# Substitutions in a nanobody designed against a Fusobacterium DUF4325 protein

The target is a DUF4325 domain-containing protein from Fusobacterium, possibly a single domain of it.

Target sequence: MKIKVFEIIGGQFAVSAEKGKTLYDSIVKNISLGEIPIILDFEGIEMTISTFFNLAYGELFKDYTEEEVEKLVKFENAKEISLSQIKQVKINALKLYRRGVD

Starting nanobody (the binder), numbered sequentially along the chain: QVQLQESGGGVVGPGGSLRLACAFSGRLSSIFKAAWFRQTPGEERDFVAAIIILDGVTSYGDFVEGRFTITRDNAKNTVNLQMNFLKPEDTADYYCAARNSPTGGGRYDYWGQGTQVTVSS

Backbone model:
């Protein structure tokens, strides 16, 4: 399932927790429907911040292992700074939610 | 609401194989994610394997090292754990668990009573 992030958050700026939560809810909905892998397409996104990714992506590690998230969620057309933010958010989430959550 | 019952435990020699089954009292389609855990006396419970029921996505604990395979069987209403190349370190009580929600803070809602696996040298 390809999700155009621009369409989900309604614009080019992924710069709030609220937009992050909106994307998160769409991801979880698609997992529940078996529409996997979920390809997050960042075409048209001009700016992202770590707060957006903490909610959109980092929250997944509460309920899913690193291996599961890697199979469930893919990124396309993300700028290098966004990919760096995604990587750091994953590292922080894995530390925060501890390996024994599952 | 949902009851889980493990079977298939037993005693085997090193390098042997066992197949555990987790039978569900309700429809497997109502379960979002199922998992196997193991525990030795006095130790914390270890994650063994999980499967997202609808999607078929699996994950394994690091110690599994490709030796175990989790599968689902909708016809038999079971989630199974094939364990190959068993080592004495795999000796433990094995528990199946399930959750019916894709979110919920990582907790499993339903647990079985466990089945003993003993790998004796």
């Amino acid at each position: 399932m390809k999700i155009k992030v621009f369409e989900i958050i309604g614009g080019q700026f992924a710069v709030s927790a609220e937009k992050g939560k909106t994307l998160y809810d769409s991801i979880v909905k698609n997992i529940s429907l078996g529409e996997i892998p979920i390809i997050l397409d960042f075409e048209g996104i001009e700016m992202t911040i770590s707060t957006f990714f903490n909610l959109a992506y980092g929250e997944l590690f509460k309920d899913y292992t690193e291996e599961e998230v890697e199979k469930l969620v893919k990124f396309e057309n993300a700028k290098e700074i966004s990919l760096s933010q995604i990587k750091q958010v994953k590292i922080n989430a894995l530390k925060l939610y501890r390996r024994g959550v599952d | 609401q949902v009851q889980l019952q493990e079977s298939g435990g037993g005693v085997v020699g090193p390098g042997g194989s066992l197949r555990l089954a987790c039978a569900f009292s309700g429809r497997l389609s109502s379960i979002f994610k199922a998992a196997w855990f193991r525990q030795t006396p006095g130790e914390e419970r270890d994650f063994v394997a999980a499967i997202i029921i609808l999607d078929g996505v699996t994950s394994y604990g690091d110690f599994v090292e490709g030796r175990f395979t989790i599968t689902r069987d909708n016809a038999k209403n079971t989630v199974n754990l094939q364990m190959n190349f068993l080592k004495p370190e795999d000796t433990a009580d094995y528990y199946c668990a399930a959750r019916n929600s894709p979110t919920g803070g990582g907790r499993y809602d339903y647990w079985g009573q466990g089945t003993q696996v003993t790998v004796s040298s």

All structures and outcomes here are computed predictions, and none has been measured.

## Trial 1: P102I

P102I underperforms the starting design in silico by a large margin. Pro102, in the binder's CDR3, rests against target Val28 and hydrogen-bonds through its backbone to target Tyr64. With isoleucine, no reliable complex is predicted. Both side chains are nonpolar, so the loss may reflect the way the proline ring restrains the loop.

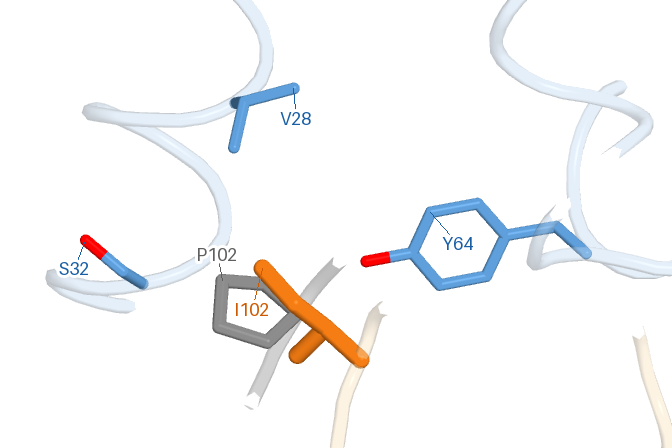
P102I near target Val28, Ser32 and Tyr64, with the old side chain in gray, the new one in orange and target residues in blue. Only one of the repeated predictions is pictured each time, with dashes for its possible hydrogen bonds; a bond that most other predictions lack is treated as absent in the text.

## Trial 2: V57H

With V57H, the design greatly underperforms the running best, still the starting nanobody, in silico. Val57 in CDR2 lies against the helical target residues Glu68 and Lys71, whereas the histidine variant has no dependable placement on the target. A larger, polar ring plausibly fits poorly where a compact hydrocarbon meets these long side chains.

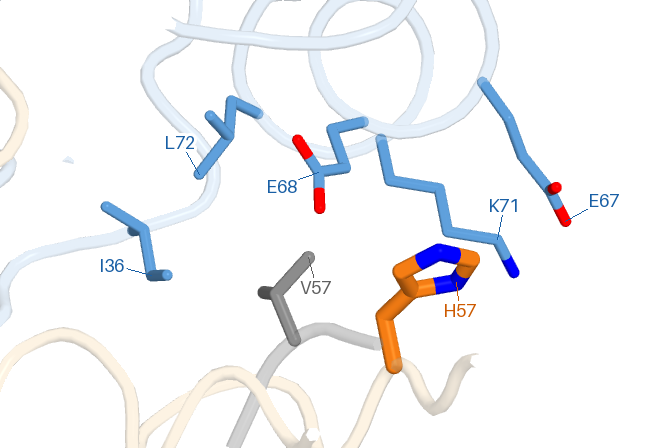
V57H beside target Glu67, Glu68, Lys71 and Leu72.

## Trial 3: L54I

L54I outperforms the running best in silico and is carried forward. In CDR2, Ile54 touches target Leu33 and Gly34 at the end of a helix, just as leucine does. Elsewhere, binder Pro102 gains contact with target Ser32, while binder Val57 leaves Glu68, Arg99 loses its salt bridge to Asp63, and Gly106 loses its backbone bond to Lys62. These changes do not readily explain the gain, though earlier branching of the side chain may suit the local surface.

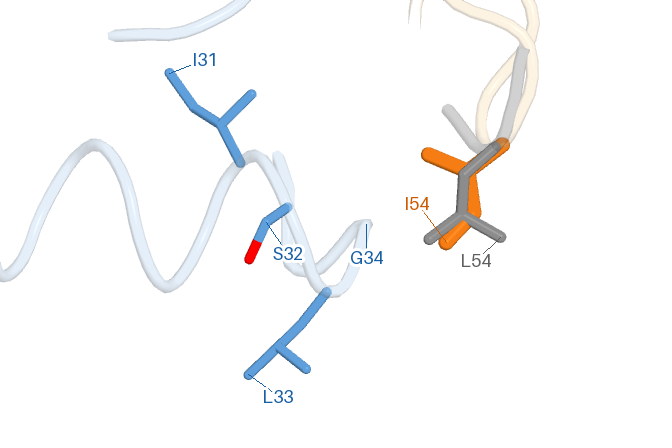
L54I near target Ile31, Ser32, Leu33 and Gly34.

## Trial 4: G104K

The G104K variant heavily underperforms the running best in silico. Lys104 in CDR3 keeps the backbone hydrogen bond that glycine makes to target Asp63, but forms no salt bridge with it. Binder Arg99 regains its own salt bridge to Asp63 and Val57 returns to target Glu68, while Pro102 loses target Ser32. The contacts leave so large a drop unexplained; the loop may need glycine's conformational freedom.

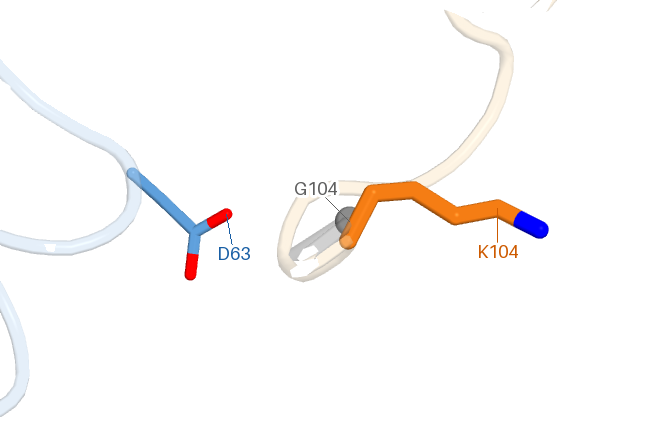
G104K beside target Asp63.

## Trial 5: I52P + D55E

Together, I52P + D55E underperform the running best in silico by a wide margin. Both positions are in CDR2, where Ile52 nestles against target Tyr64 and Leu72 and Asp55 touches target Ile36. The variant yields no trustworthy complex. Proline could distort the backbone and give up hydrophobic contact, and glutamate extends a negative charge near a nonpolar residue, but the two effects cannot be separated.

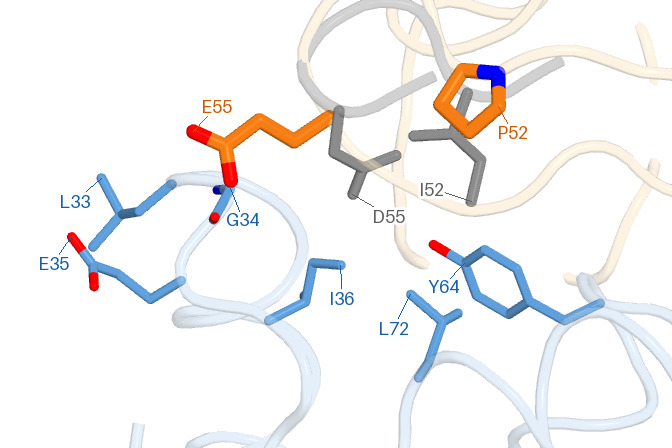
I52P + D55E laid onto the earlier design's pose, near target Ile36, Tyr64 and Leu72.

## Trial 6: R99Y

In silico, R99Y markedly underperforms the running best. Arg99 in CDR3 hydrogen-bonds to the backbone of target Asp63, and with tyrosine the binding mode becomes uncertain. A rigid, neutral ring probably cannot reproduce the reach and hydrogen-bond donors that arginine offers at this acidic site.

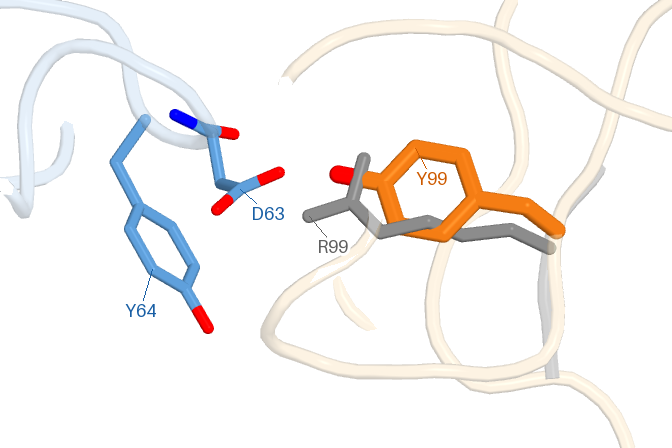
R99Y near target Asp63 and Tyr64.

## Trial 7: F32T + A50K

The pair F32T + A50K severely underperforms the running best in silico. Phe32 in CDR1 sits against target Ile31 and Tyr64, and Ala50 in CDR2 only grazes target Glu68. No convincing complex emerges after the change. Threonine removes an aromatic surface, and lysine may be too long for the space despite the nearby acid, so either could be responsible.

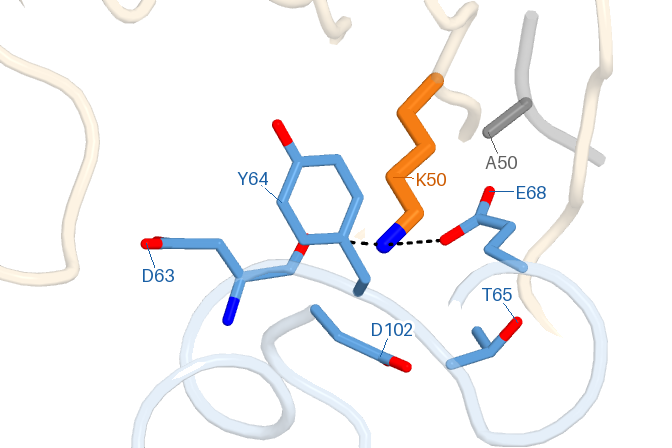
A50K with target Asp63, Tyr64, Thr65, Glu68 and Asp102.

## Trial 8: F32H + G105N

F32H + G105N outperforms the running best in silico, and both substitutions are retained. His32 preserves the contact with target Ile31 and hydrogen-bonds to target Tyr64, which phenylalanine merely touches. In CDR3, Asn105 keeps glycine's backbone bond to target Asp63 and adds a hydrogen bond to target Lys62. Binder Val57, Arg99 and Thr103 also gain contacts with target Glu68, Asp63 and Tyr24, respectively. The new polar bonds are a plausible source of the gain, but neither substitution can be credited alone.

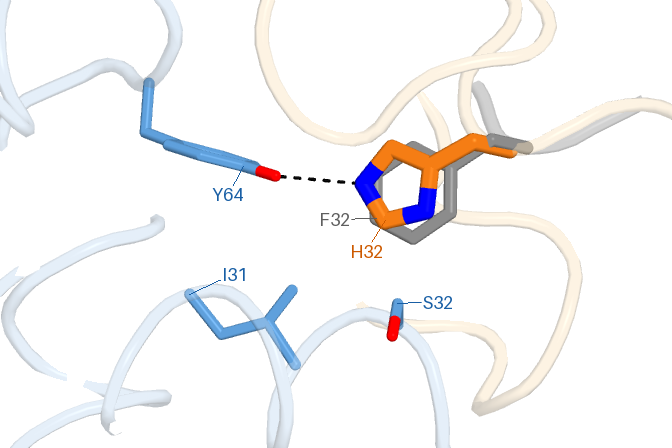
F32H near target Ile31, Ser32 and Tyr64.

## Trial 9: I54M + S59K

With I54M + S59K, the nanobody underperforms the running best in silico by a large amount. Ile54 meets target Leu33 and Gly34, while Ser59 in CDR2 fits against target Thr65, Glu67 and Glu68, hydrogen-bonding to Thr65 and Glu68. The variant cannot be placed with confidence. Lysine complements the glutamates in charge but may be too large, and methionine lacks isoleucine's branched shape; their separate effects are unknown.

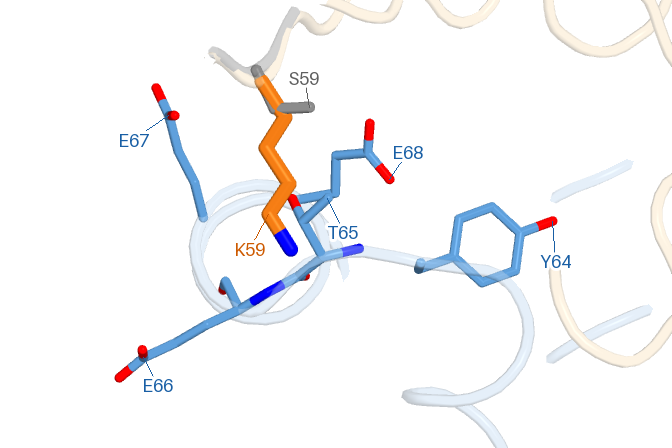
S59K laid onto the earlier design's pose, near target Thr65, Glu67 and Glu68.

## Trial 10: S29A

S29A sharply underperforms the running best in silico. Neither serine nor alanine at this CDR1 position makes a persistent contact with the target, so the interface offers no explanation. The serine hydroxyl might help shape the binder's own loop.

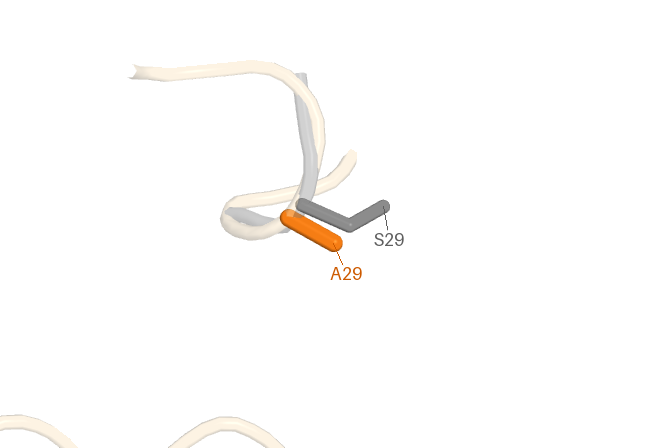
S29A, with the old binder laid onto the new pose and no target residue close enough to be drawn.

## Trial 11: R99I

The R99I design underperforms the running best in silico, and the gap is large. Arg99 at this stage both touches target Asp63 and hydrogen-bonds to its backbone, whereas isoleucine gives no credible complex. Taken with the tyrosine result, this suggests that the position needs a long, positively charged hydrogen-bond donor.

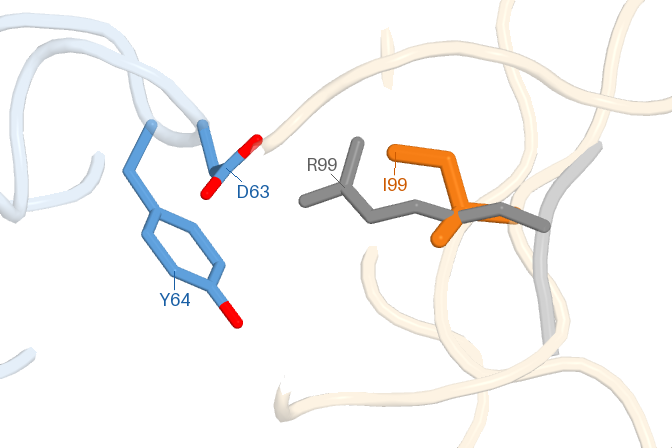
R99I laid onto the earlier design's pose, near target Asp63 and Tyr64.

## Trial 12: I52V + G104V

In combination, I52V + G104V greatly underperform the running best in silico, and the predicted complex is unreliable. Valine shortens the side chain with which binder position 52 reaches target Tyr64 and Leu72. At position 104 it adds a branched group where the glycine backbone bonds to target Asp63. The result agrees with the preference for glycine suggested by G104K, although the share of each substitution is unresolved.

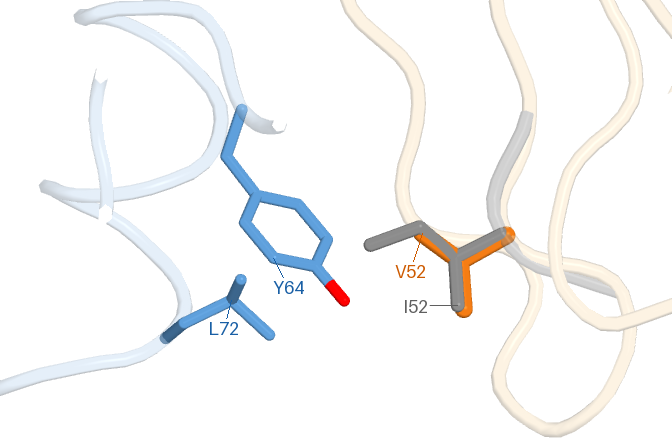
I52V laid onto the earlier design's pose, near target Tyr64 and Leu72.

## Trial 13: S59G

S59G underperforms the running best in silico. Serine's hydrogen bonds to target Thr65 and Glu68 disappear, and glycine only brushes those residues and Glu67. The small hydroxyl side chain therefore appears to contribute both polar bonding and close fit.

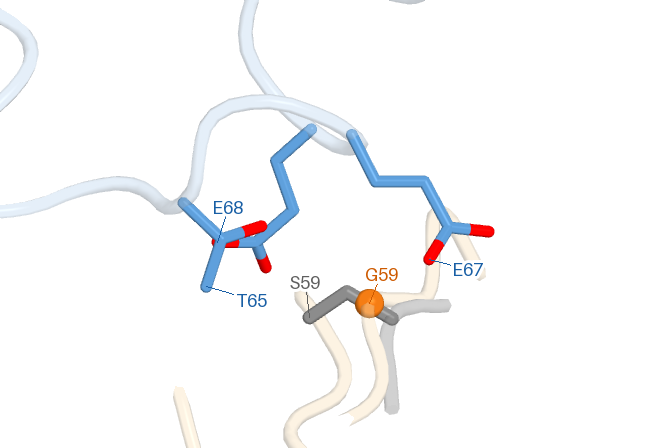
S59G near target Thr65, Glu67 and Glu68.

## Trial 14: I54Q

I54Q underperforms the running best in silico by a wide margin. Ile54 lies against target Leu33 and Gly34, and glutamine leaves the binder without a well-defined position. A polar amide is probably a poor match for this patch, which accommodates both leucine and isoleucine.

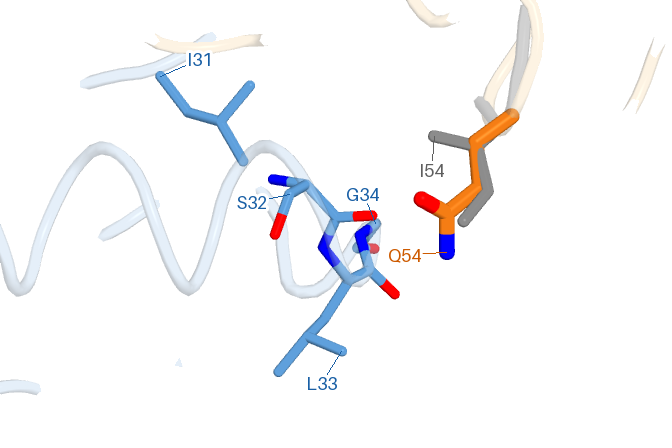
I54Q laid onto the earlier design's pose, near target Ile31, Ser32, Leu33 and Gly34.

## Trial 15: H32W

The H32W variant heavily underperforms the running best in silico. Trp32 keeps histidine's contact with target Ile31 and hydrogen bond to Tyr64, and also reaches Ser32. Binder Tyr108 and Trp111 newly touch target Asp102, but binder Ile54, Arg99 and Pro102 lose their close fit with target Leu33, Asp63 and Val28, respectively. The double ring seems to shift the binder at the expense of more useful contacts.

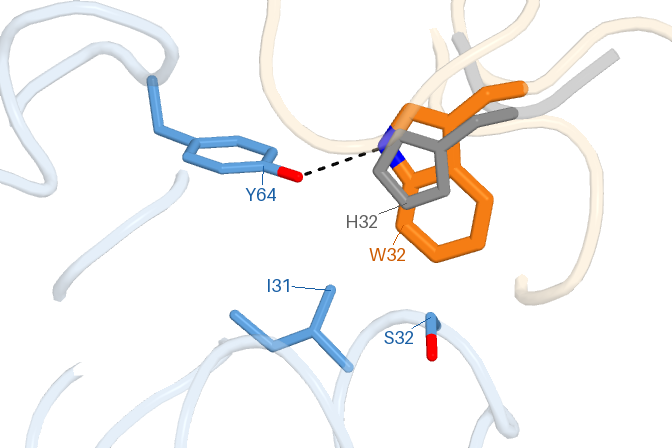
H32W near target Ile31, Ser32 and Tyr64.

## Trial 16: D55S

D55S outperforms the running best in silico and replaces it. Ser55 touches target Ile36, as aspartate does, and the only contact change is the loss of the hydrogen bond from binder Asn105 to target Lys62. The contacts alone do not account for the gain. A small neutral residue may be easier to accommodate than a charge beside a nonpolar side chain.

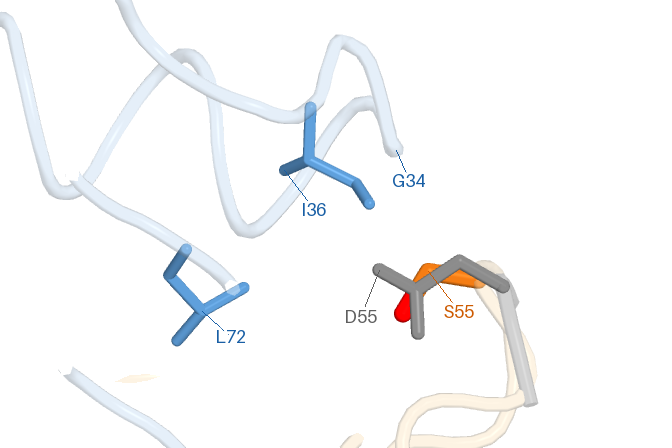
D55S near target Gly34, Ile36 and Leu72.

## Trial 17: S59T

With S59T, the design underperforms the running best in silico. Threonine still touches target Thr65, Glu67 and Glu68 and still bonds to Thr65, but its other hydrogen bond moves from Glu68 to Glu67. Binder Phe47 loses target Thr65 and Val57 loses Glu68, while Tyr108 gains target Val101. The extra methyl group apparently disturbs a snug site.

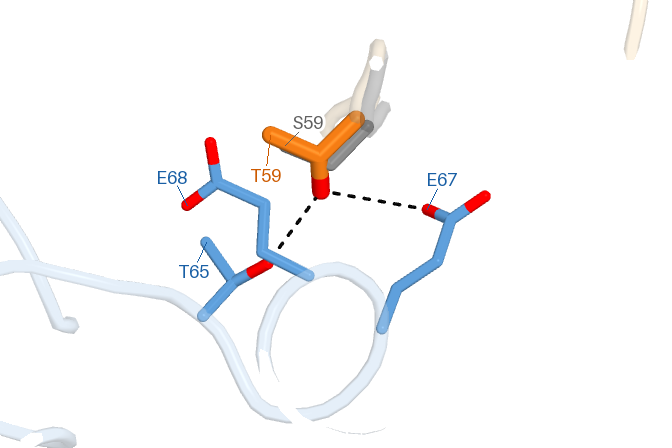
S59T near target Thr65, Glu67 and Glu68.

## Trial 18: G106Y

In silico, G106Y underperforms the running best. Tyr106 in CDR3 leans against target Lys62 but gives up glycine's backbone hydrogen bond to target Asp63. Binder Arg99 exchanges its bond to the Asp63 backbone for a salt bridge, and His32 loses target Ile31. The added ring does not seem to compensate for disrupting the hydrogen bonds around Asp63.

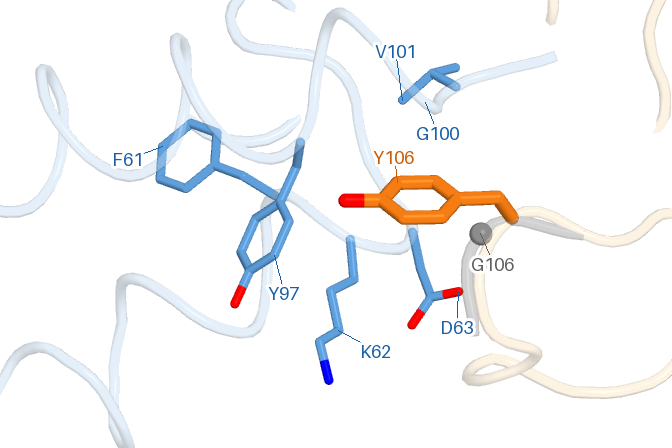
G106Y near target Phe61, Lys62, Asp63 and Tyr97.

## Trial 19: S59E

S59E underperforms the running best in silico by a large margin. Serine's hydrogen bonds to target Thr65 and Glu68 give way to a model with no dependable binding mode. Glutamate brings both bulk and negative charge next to target Glu67 and Glu68, so crowding and repulsion are likely causes.

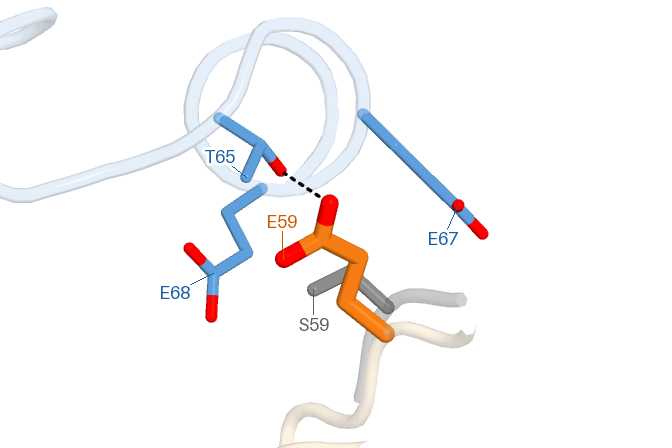
S59E near target Thr65, Glu67 and Glu68.

## The final design

The best design overall comes from trial 16 and carries F32H + L54I + D55S + G105N. It far outperforms the starting nanobody in silico, and its interface is predicted with confidence.

Final sequence: QVQLQESGGGVVGPGGSLRLACAFSGRLSSIHKAAWFRQTPGEERDFVAAIIIISGVTSYGDFVEGRFTITRDNAKNTVNLQMNFLKPEDTADYYCAARNSPTGNGRYDYWGQGTQVTVSS

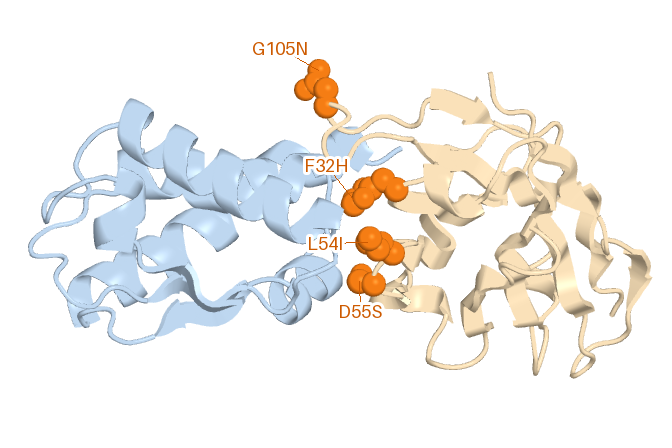
The whole final complex, with the target in pale blue, the binder in pale orange and the side chains that differ from the start as orange spheres.

## What the target wants from a binder

Around target Asp63, the predictions favor a CDR3 that hydrogen-bonds through the backbone of binder positions 104 to 106, supported by Arg99. Glycine is preferred at 104 and 106, while 105 accepts asparagine. Arg99 outperforms both replacements tried, yet its salt bridge is absent from the best design, which suggests that its bond to the Asp63 backbone matters more. Binder Pro102 is favored against target Val28 and Ser32.

Along target Ile31, Leu33, Gly34 and Ile36, the predictions favor modest side chains: a single ring at binder position 32, branched and nonpolar isoleucine at 54, and neutral serine at 55. His32 also bonds to target Tyr64, though its benefit is seen only together with Asn105. Binder Ile52 covers target Tyr64 and Leu72, but it is never varied alone.

At target Thr65, Glu67, Glu68 and Lys71, the favored binder residues are compact Val57 and Ser59, whose hydroxyl is matched by none of the alternatives tried. Binder Lys33, Thr58 and Tyr60 add polar bonds here and remain untested.

The predictions argue against added bulk at binder positions 32, 57, 59, 104 and 106, a polar side chain at 54, and an acid at 59. They also favor keeping Ser29, even though it makes no lasting contact with the target.